Reading the interface between a nanobody and an archaeal ParE toxin

The target was the ParE toxin of an archaeal parDE toxin-antitoxin system: MAYGLEFSEEAVIQLERIDKTTTKRILKKIESVMSDPQNFFKRLSGRPEYKLRVGAYRIIADIDDSEKKVFIRTVGNRKNIYGKL

The starting binder was a nanobody: QVQLQESGGGLVQAGGSLRLSCAASGNTDDLLLMGWYRQAPGKEREFVAAILSSKYTMYADSVKGRFTISRDNAKNTVYLQMNSLKPEDTAVYYCASIDDGYWGQGTQVTVSS

Predicted complex (target, then binder):
Amino acid sequence: MAYGLEFSEEAVIQLERIDKTTTKRILKKIESVMSDPQNFFKRLSGRPEYKLRVGAYRIIADIDDSEKKVFIRTVGNRKNIYGKL
Amino acid sequence: QVQLQESGGGLVQAGGSLRLSCAASGNTDDLLLMGWYRQAPGKEREFVAAILSSKYTMYADSVKGRFTISRDNAKNTVYLQMNSLKPEDTAVYYCASIDDGYWGQGTQVTVSS
């Protein structure tokens, strides 16, 4: 029922650099949407990836509905995230 | 303040298994994301595996299917079961509280051919 959740190595490194209160908010939000990730993640215009917003941060992911998997690619501040894509 | 102490490292032949443990002590309330990293000589530290207090797990591609992370929240202990070990797995393995930034001292794992 709930989707599986995986993180890229880059995303884990990015979470290490974020303050602990914000990191906990990000992780709890990601967990909260795993039963229905397509309802909360929004597709990026002109790209196959999806975005979830948590305050000033953006979580970029691949979502595979056939395998029921969410793969977190990057986590970053909204001002920095587009330079990394 | 949290202290992390790894144990279980050692020398093992290729194809063998080891189980690492990481005991957390001190102010261990709210340890959300715990994990393992490793660093081989001359290489950058790399992510191995992580586990949330809710038990969601995360693995690097290089260890998926061979390594299993688990945790006992009551004991504040995280485990890494390493199977089908390869010489490429030789490294110092570090336990970490990823969301809080605490690190252990590391435990050596050496896989001989």
């Amino acid at each position: 029922m709930a989707y599986g959740l995986e993180f890229s190595e880059e995303a884990v490194i990015q979470l290490e650099r974020i303050d602990k209160t914000t990191t906990k908010r990000i992780l709890k939000k990601i967990e909260s949407v795993m039963s229905d990730p397509q309802n909360f993640f929004k597709r990026l215009s002109g790209r196959p990836e999806y975005k979830l917003r948590v305050g000033a941060y953006r979580i970029i992911a691949d979502i595979d509905d056939s395998e029921k998997k969410v793969f977190i690619r990057t986590v970053g501040n909204r001002k920095n995230i587009y330079g990394k894509l | 303040q949290v202290q992390l102490q790894e144990s279980g490292g050692g020398l093992v032949q290729a194809g063998g298994s080891l189980r690492l443990s990481c005991a957390a002590s001190g102010n261990t309330d709210d340890l959300l994301l715990m994990g393992w990293y490793r660093q081989a000589p001359g290489k950058e530290r790399e992510f191995v595996a992580a586990i949330l207090s809710s038990k969601y797990t995360m693995y690097a591609d290089s260890v998926k299917g061979r390594f299993t992370i688990s945790r006992d929240n009551a004991k504040n202990t995280v485990y890494l079961q390493m199977n089908s070990l390869k010489p490429e797995d030789t490294a110092v393995y570090y336990c970490a509280s990823i969301d809080d930034g605490y690190w252990g001292q590391g435990t050596q794992v050496t896989v001989s051919s």

Residues are numbered sequentially along each chain, without an antibody numbering scheme. All structures and outcomes here were computed, not measured, and real binding may differ.

The site spanned the target's N-terminal strand, around Leu5 and Phe7, and a helical surface from Glu9 to Met34. The binder's CDR1 lay against target Lys24 and Leu27, CDR2 reached the strand and Glu31, CDR3 met Thr23 and Lys24, and the framework touched Glu6, Val12 and Glu16. Each mutant was compared with the reference, the best design up to then. All edits were in the binder.

The first mutant changed tyrosine 56 to phenylalanine and methionine 58 to phenylalanine, both in CDR2, and its affinity was predicted to fall. Tyr56 had rested on target Leu5 and Met34, and Met58 on target Phe7. The mutant had no reliable pose, so neither the missing hydroxyl nor the added bulk could be singled out.

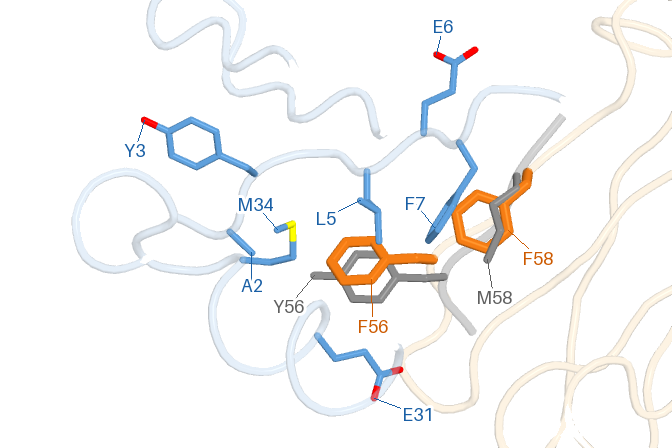
Phenylalanines 56 and 58 near target Leu5, Phe7 and Met34, with old side chains gray, new ones orange and target residues blue. Throughout, dashed lines are the polar contacts of just the one model drawn; the text follows the consensus of the predictions, so the two can differ.

With aspartate 100 changed to leucine in CDR3, predicted binding stayed about level. Asp100 had only grazed target Lys20 and Lys24, while Leu100 made a backbone hydrogen bond to Lys20. The charge there seemed dispensable, but the reference stood.

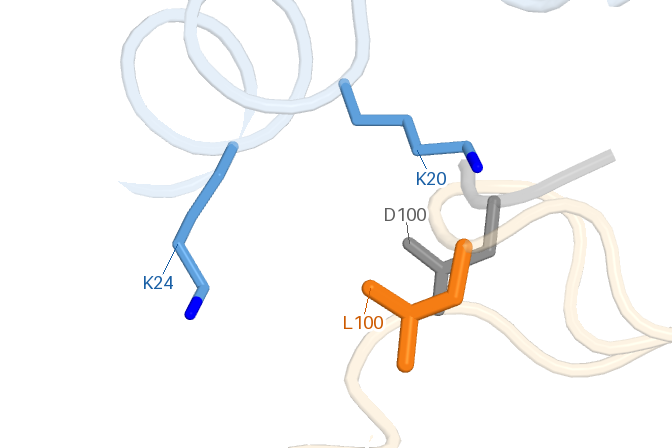
Aspartate 100 to leucine, beside target Lys20 and Lys24.

Threonine 57 to proline in CDR2 was assessed with aspartate 100 to asparagine, and the prediction was a large gain. Position 57 barely reached target Leu5 before or after. Asn100 hydrogen-bonded to target Lys24, and binder Asp61 gained a backbone hydrogen bond to target Glu9. Proline may have stiffened the loop, though the credit could not be divided. This mutant became the reference.

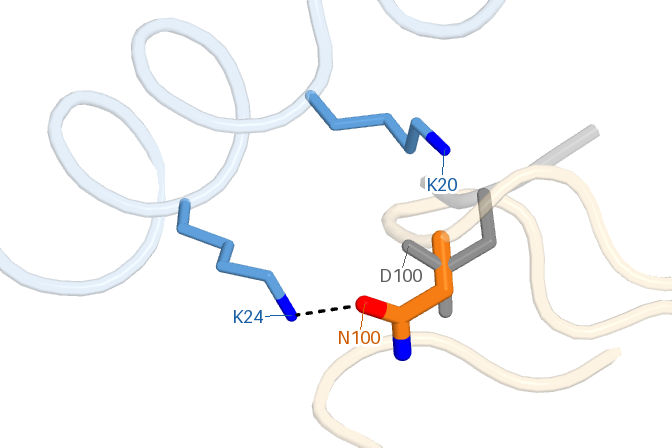
Aspartate 100 to asparagine, beside target Lys20 and Lys24.

Computed against that reference, tyrosine 56 to isoleucine with asparagine 100 to tryptophan was strongly negative for binding. Tyr56 had hydrogen-bonded to the backbone of target Tyr3 and lain against Gly4 and Leu5, while Asn100 had bonded to target Lys24. Neither new side chain could accept a hydrogen bond as the old ones could, but no dependable pose emerged to test that explanation.

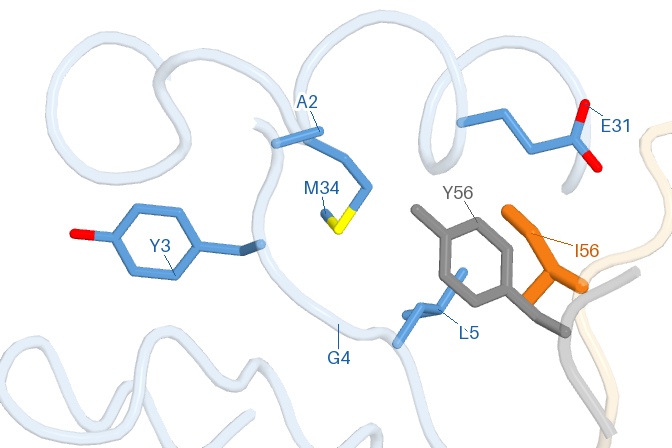
Tyrosine 56 to isoleucine, near target Tyr3, Gly4 and Leu5.

When the binder carried aspartate 30 to lysine in CDR1 and tyrosine 56 to histidine, its expected affinity fell. Asp30 had formed salt bridges with target Lys24 and Lys28, whereas Lys30 only brushed Lys24, plausibly repelled by like charge. His56 kept target Leu5 but lost Tyr3 and Gly4. The binder's Asp61 hydrogen bond and Asp99 salt bridge also disappeared.

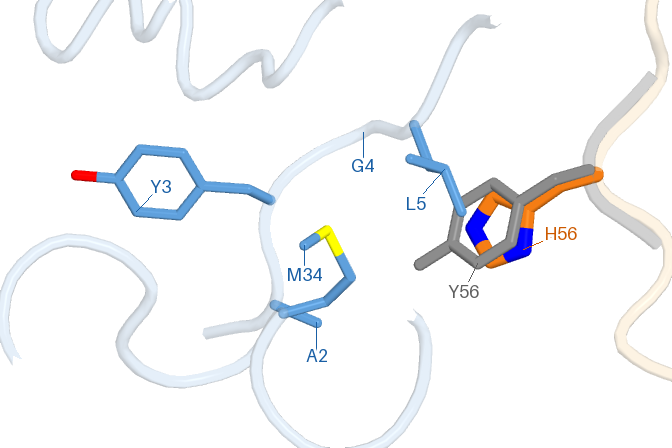
Tyrosine 56 to histidine, near target Tyr3, Gly4 and Leu5.

With tyrosine 56 to glutamate and isoleucine 98 to phenylalanine in place, modelled binding fell sharply. Ile98, in CDR3, had packed against target Glu16. The pose became uncertain, so one could only infer that a carboxylate suited target Leu5 poorly, or that the new ring crowded the helix.

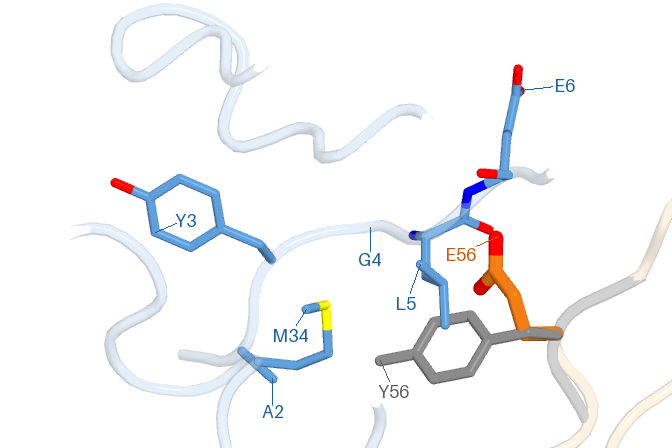
Tyrosine 56 to glutamate, overlaid on the earlier pose, near target Tyr3, Gly4 and Leu5.

For leucine 33 to aspartate in CDR1 with tyrosine 56 to isoleucine, the predicted verdict was a large loss. Leu33 had made a hydrophobic contact with target Leu27, where a charge would be costly to bury. No convincing pose was found, and the loss of the tyrosine could equally have been responsible.

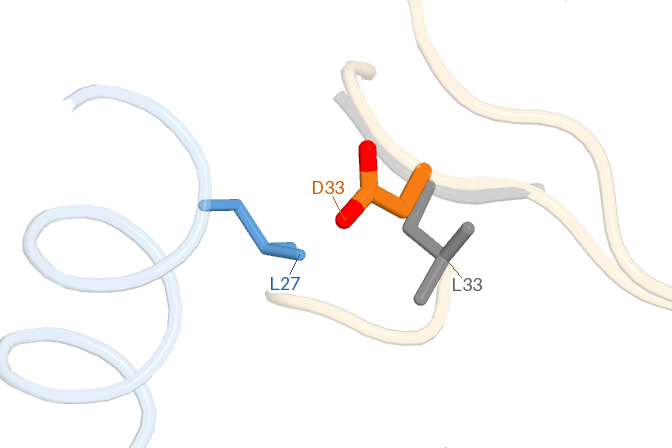
Leucine 33 to aspartate, overlaid on the earlier pose, beside target Leu27.

Tyrosine 59 to arginine in CDR2 was computed to be roughly flat for binding. Neither side chain had a lasting target contact. Nearby, binder Ser53 replaced Ser54 in bonding to target Glu31 and binder Tyr56 moved against it, while binder Leu52 left target Phe7 and Glu31. These exchanges apparently balanced, and the edit was not kept.

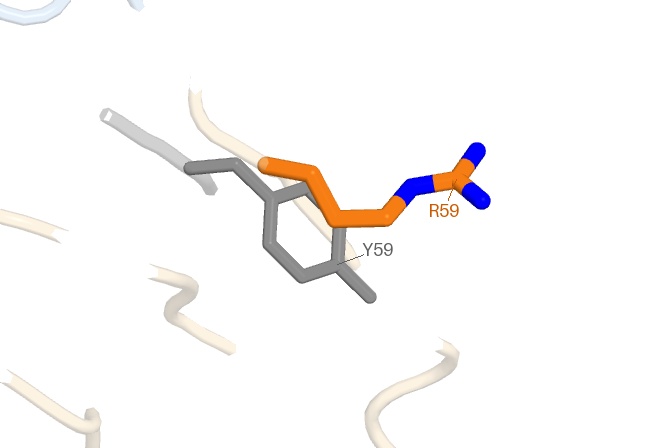
Tyrosine 59 to arginine, with no target residue close enough to draw.

Given serine 54 to aspartate in CDR2 and asparagine 100 to serine, the binder's affinity was expected to rise. Asp54 gave up the hydrogen bond to target Glu31, but binder Ser53 took it over, and Ser100 preserved the bond to target Lys24. Binder Tyr56 traded target Tyr3 and Gly4 for Glu31, binder Asp99 reached target Leu27, and the Asp61 bond was lost. These mixed changes did not clearly explain the gain. Both edits entered the reference.

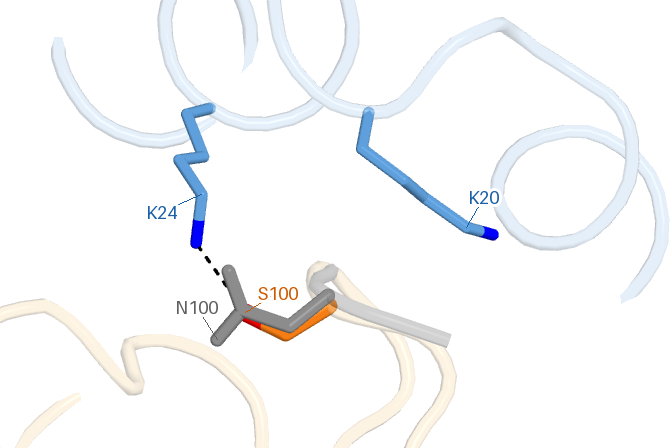
Asparagine 100 to serine, beside target Lys20 and Lys24.

With aspartate 99 to asparagine and glycine 101 to glutamate in CDR3, predicted binding dropped steeply. Asn99 lay on target Thr23, without the former salt bridge to Lys24 or contact with Leu27. Glu101 found no stable partner where glycine had grazed target Lys20. Binder Asp30 and Ser100 also lost hydrogen bonds to Lys24, and Asp30 its salt bridge to Lys28, suggesting that this polar network worked as a unit.

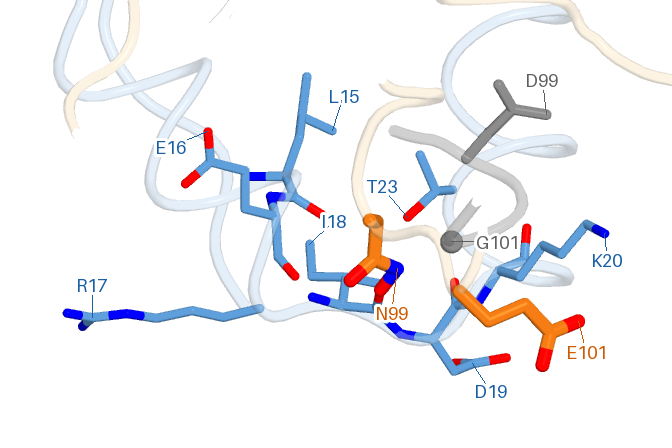
Aspartate 99 to asparagine and glycine 101 to glutamate, with the old binder overlaid on the new pose, near target Lys20 and Thr23.

Tyrosine 56 to leucine was judged together with aspartate 99 to lysine, and the forecast was a large loss. Tyr56 had covered target Leu5, Glu31 and Met34, and Asp99 had paired with target Lys24. Charge reversal was a reasonable suspect, but the complex could not be placed with confidence.

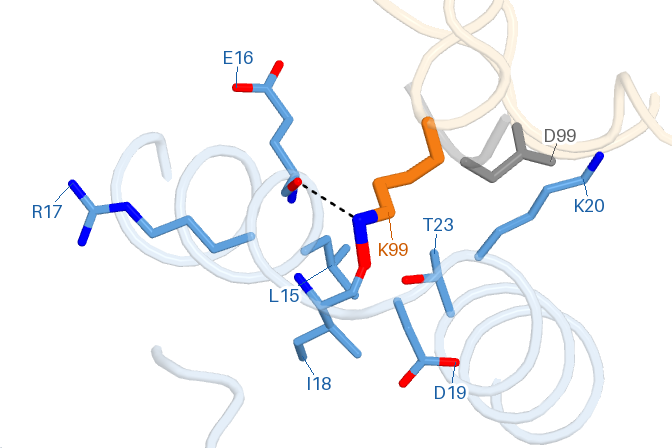
Aspartate 99 to lysine, near target Glu16, Lys20 and Thr23.

Relative to the reference, aspartate 30 to serine with leucine 52 to methionine in CDR2 was computed to be negative for binding. Ser30 retained the backbone hydrogen bond to target Lys24 but lost the salt bridges to Lys24 and Lys28. Met52 kept target Leu27 and added Glu31. The extra packing probably could not offset the missing charge.

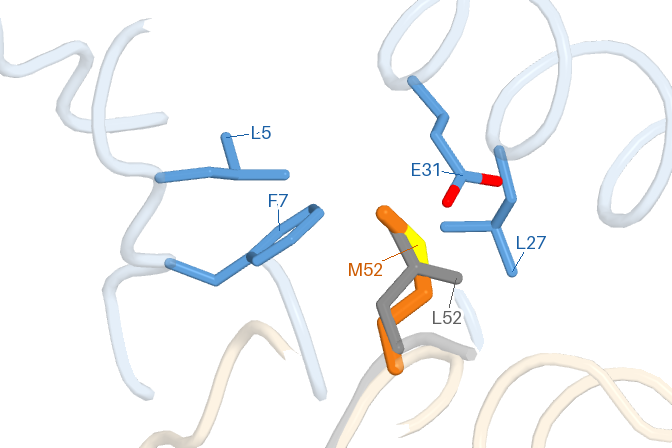
Leucine 52 to methionine, near target Phe7, Leu27 and Glu31.

In a binder carrying leucine 32 to tyrosine in CDR1 and tyrosine 56 to threonine, affinity was predicted to fall far. Leu32 had nestled among target Lys24, Leu27 and Lys28. A ring might have been too large there, or threonine too short to reach target Leu5 and Met34, but there was no trustworthy pose to decide.

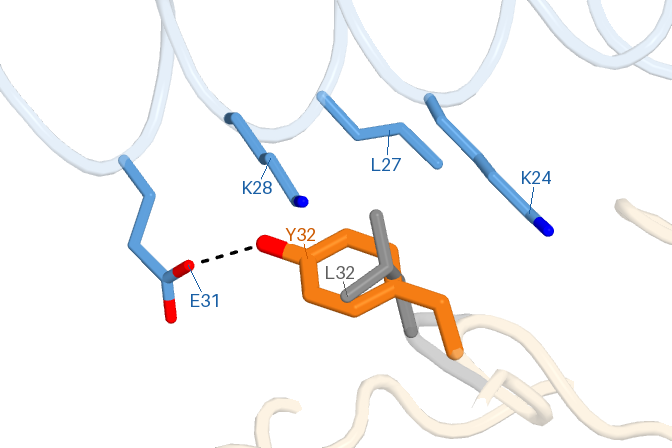
Leucine 32 to tyrosine, among target Lys24, Leu27, Lys28 and Glu31.

With methionine 58 changed to serine, modelled binding rose greatly. Met58 had only packed against target Phe7. Ser58 kept that contact and added a hydrogen bond to the Phe7 backbone. A short hydroxyl side chain seemed well suited to the strand's exposed edge, and here the credit belonged to a single edit. This mutant became the reference.

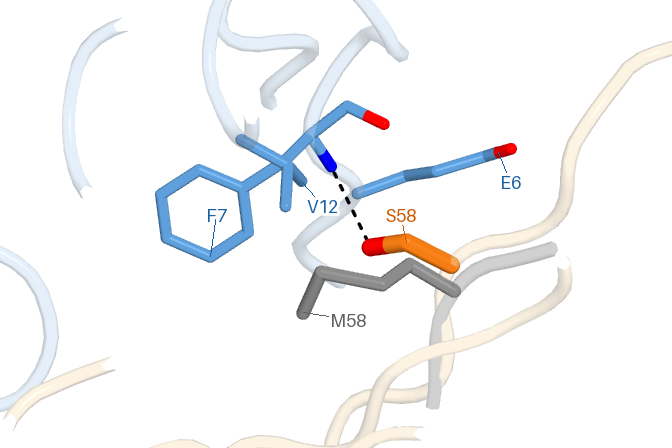
Methionine 58 to serine, beside target Glu6, Phe7 and Val12.

Leucine 33 to tyrosine was weighed with isoleucine 98 to glycine, for a large predicted loss. Gly98 surrendered most of the packing on target Val12 and Glu16, and Tyr33 left target Leu27 for those residues, perhaps filling the vacancy. The binder shifted, its Leu32 meeting target Lys20 and Thr23 and its Lys55 pairing with target Glu31. Binder Asp30 lost its packing and hydrogen bond at target Lys24 and its salt bridge to Lys28.

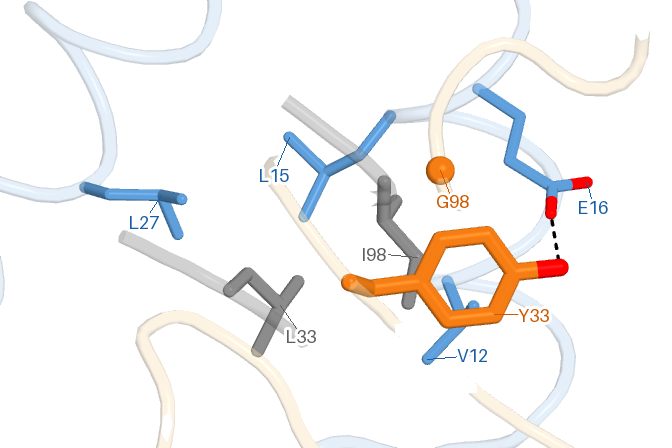
Leucine 33 to tyrosine and isoleucine 98 to glycine, near target Val12, Glu16 and Leu27.

The computed outcome of serine 58 to isoleucine with glycine 101 to arginine was strongly negative for binding. Ile58 still touched target Phe7 but lost the backbone hydrogen bond. Arg101 packed on target Glu16 and Lys20 and bonded to the backbone of Leu15, Glu16 and Ile18, while binder Phe47 left target Glu9 and binder Leu52 left Phe7. The new bonds apparently did not repay the losses.

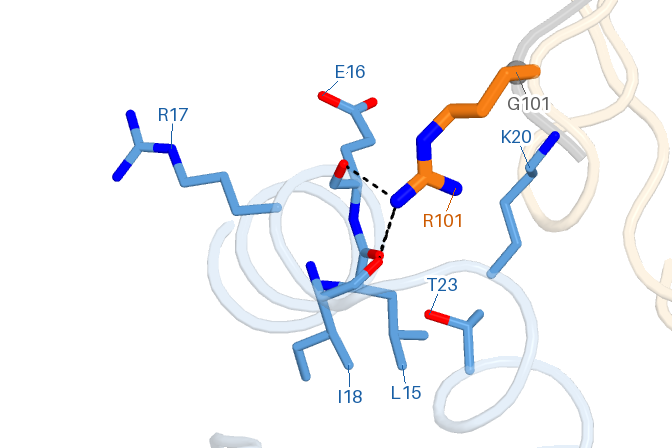
Glycine 101 to arginine, near target Leu15, Glu16, Ile18 and Lys20.

The best design was therefore the Ser58 mutant, which also carried Asp54, Pro57 and Ser100. It had a confidently modelled interface and was predicted to bind far better than the start.

Its sequence was: QVQLQESGGGLVQAGGSLRLSCAASGNTDDLLLMGWYRQAPGKEREFVAAILSDKYPSYADSVKGRFTISRDNAKNTVYLQMNSLKPEDTAVYYCASIDSGYWGQGTQVTVSS

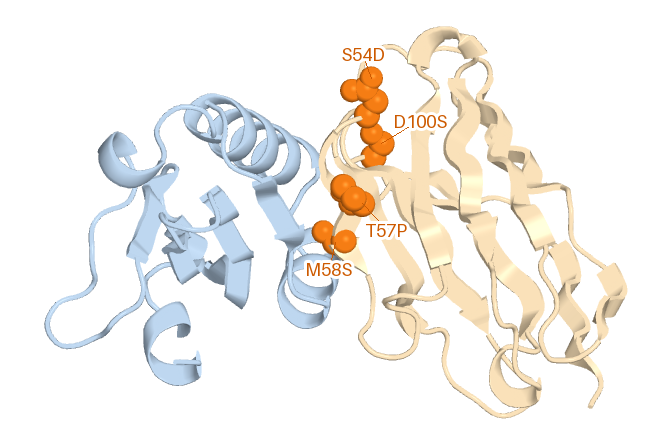
The final complex, with the target pale blue, the binder pale orange and side chains that differ from the start as orange spheres.

The predictions favored acidic binder residues at 30 and 99 facing target Lys24, with Asp30 also reaching Lys28, and a small polar residue at 100. They favored retaining Leu32, Leu33 and Leu52 around target Leu27, and Ile98 against target Val12 and Glu16. Binder Ser53 bonded to target Glu31, and the unedited framework residues Tyr37, Phe47 and Lys64 engaged target Glu16, Val12 and Glu6.

Along the target's strand, the predictions favored serine at 58 for the Phe7 backbone, the clearest single lesson, and tyrosine at 56 over Leu5 and Met34. Every mutant replacing that tyrosine fared worse, although each carried a second edit. With the same caveat, the changes to avoid were removing or reversing the charges at 30 and 99, disturbing the aliphatic side chains at 32, 33 and 98, and putting large nonpolar residues at 58 or long charged ones at 101.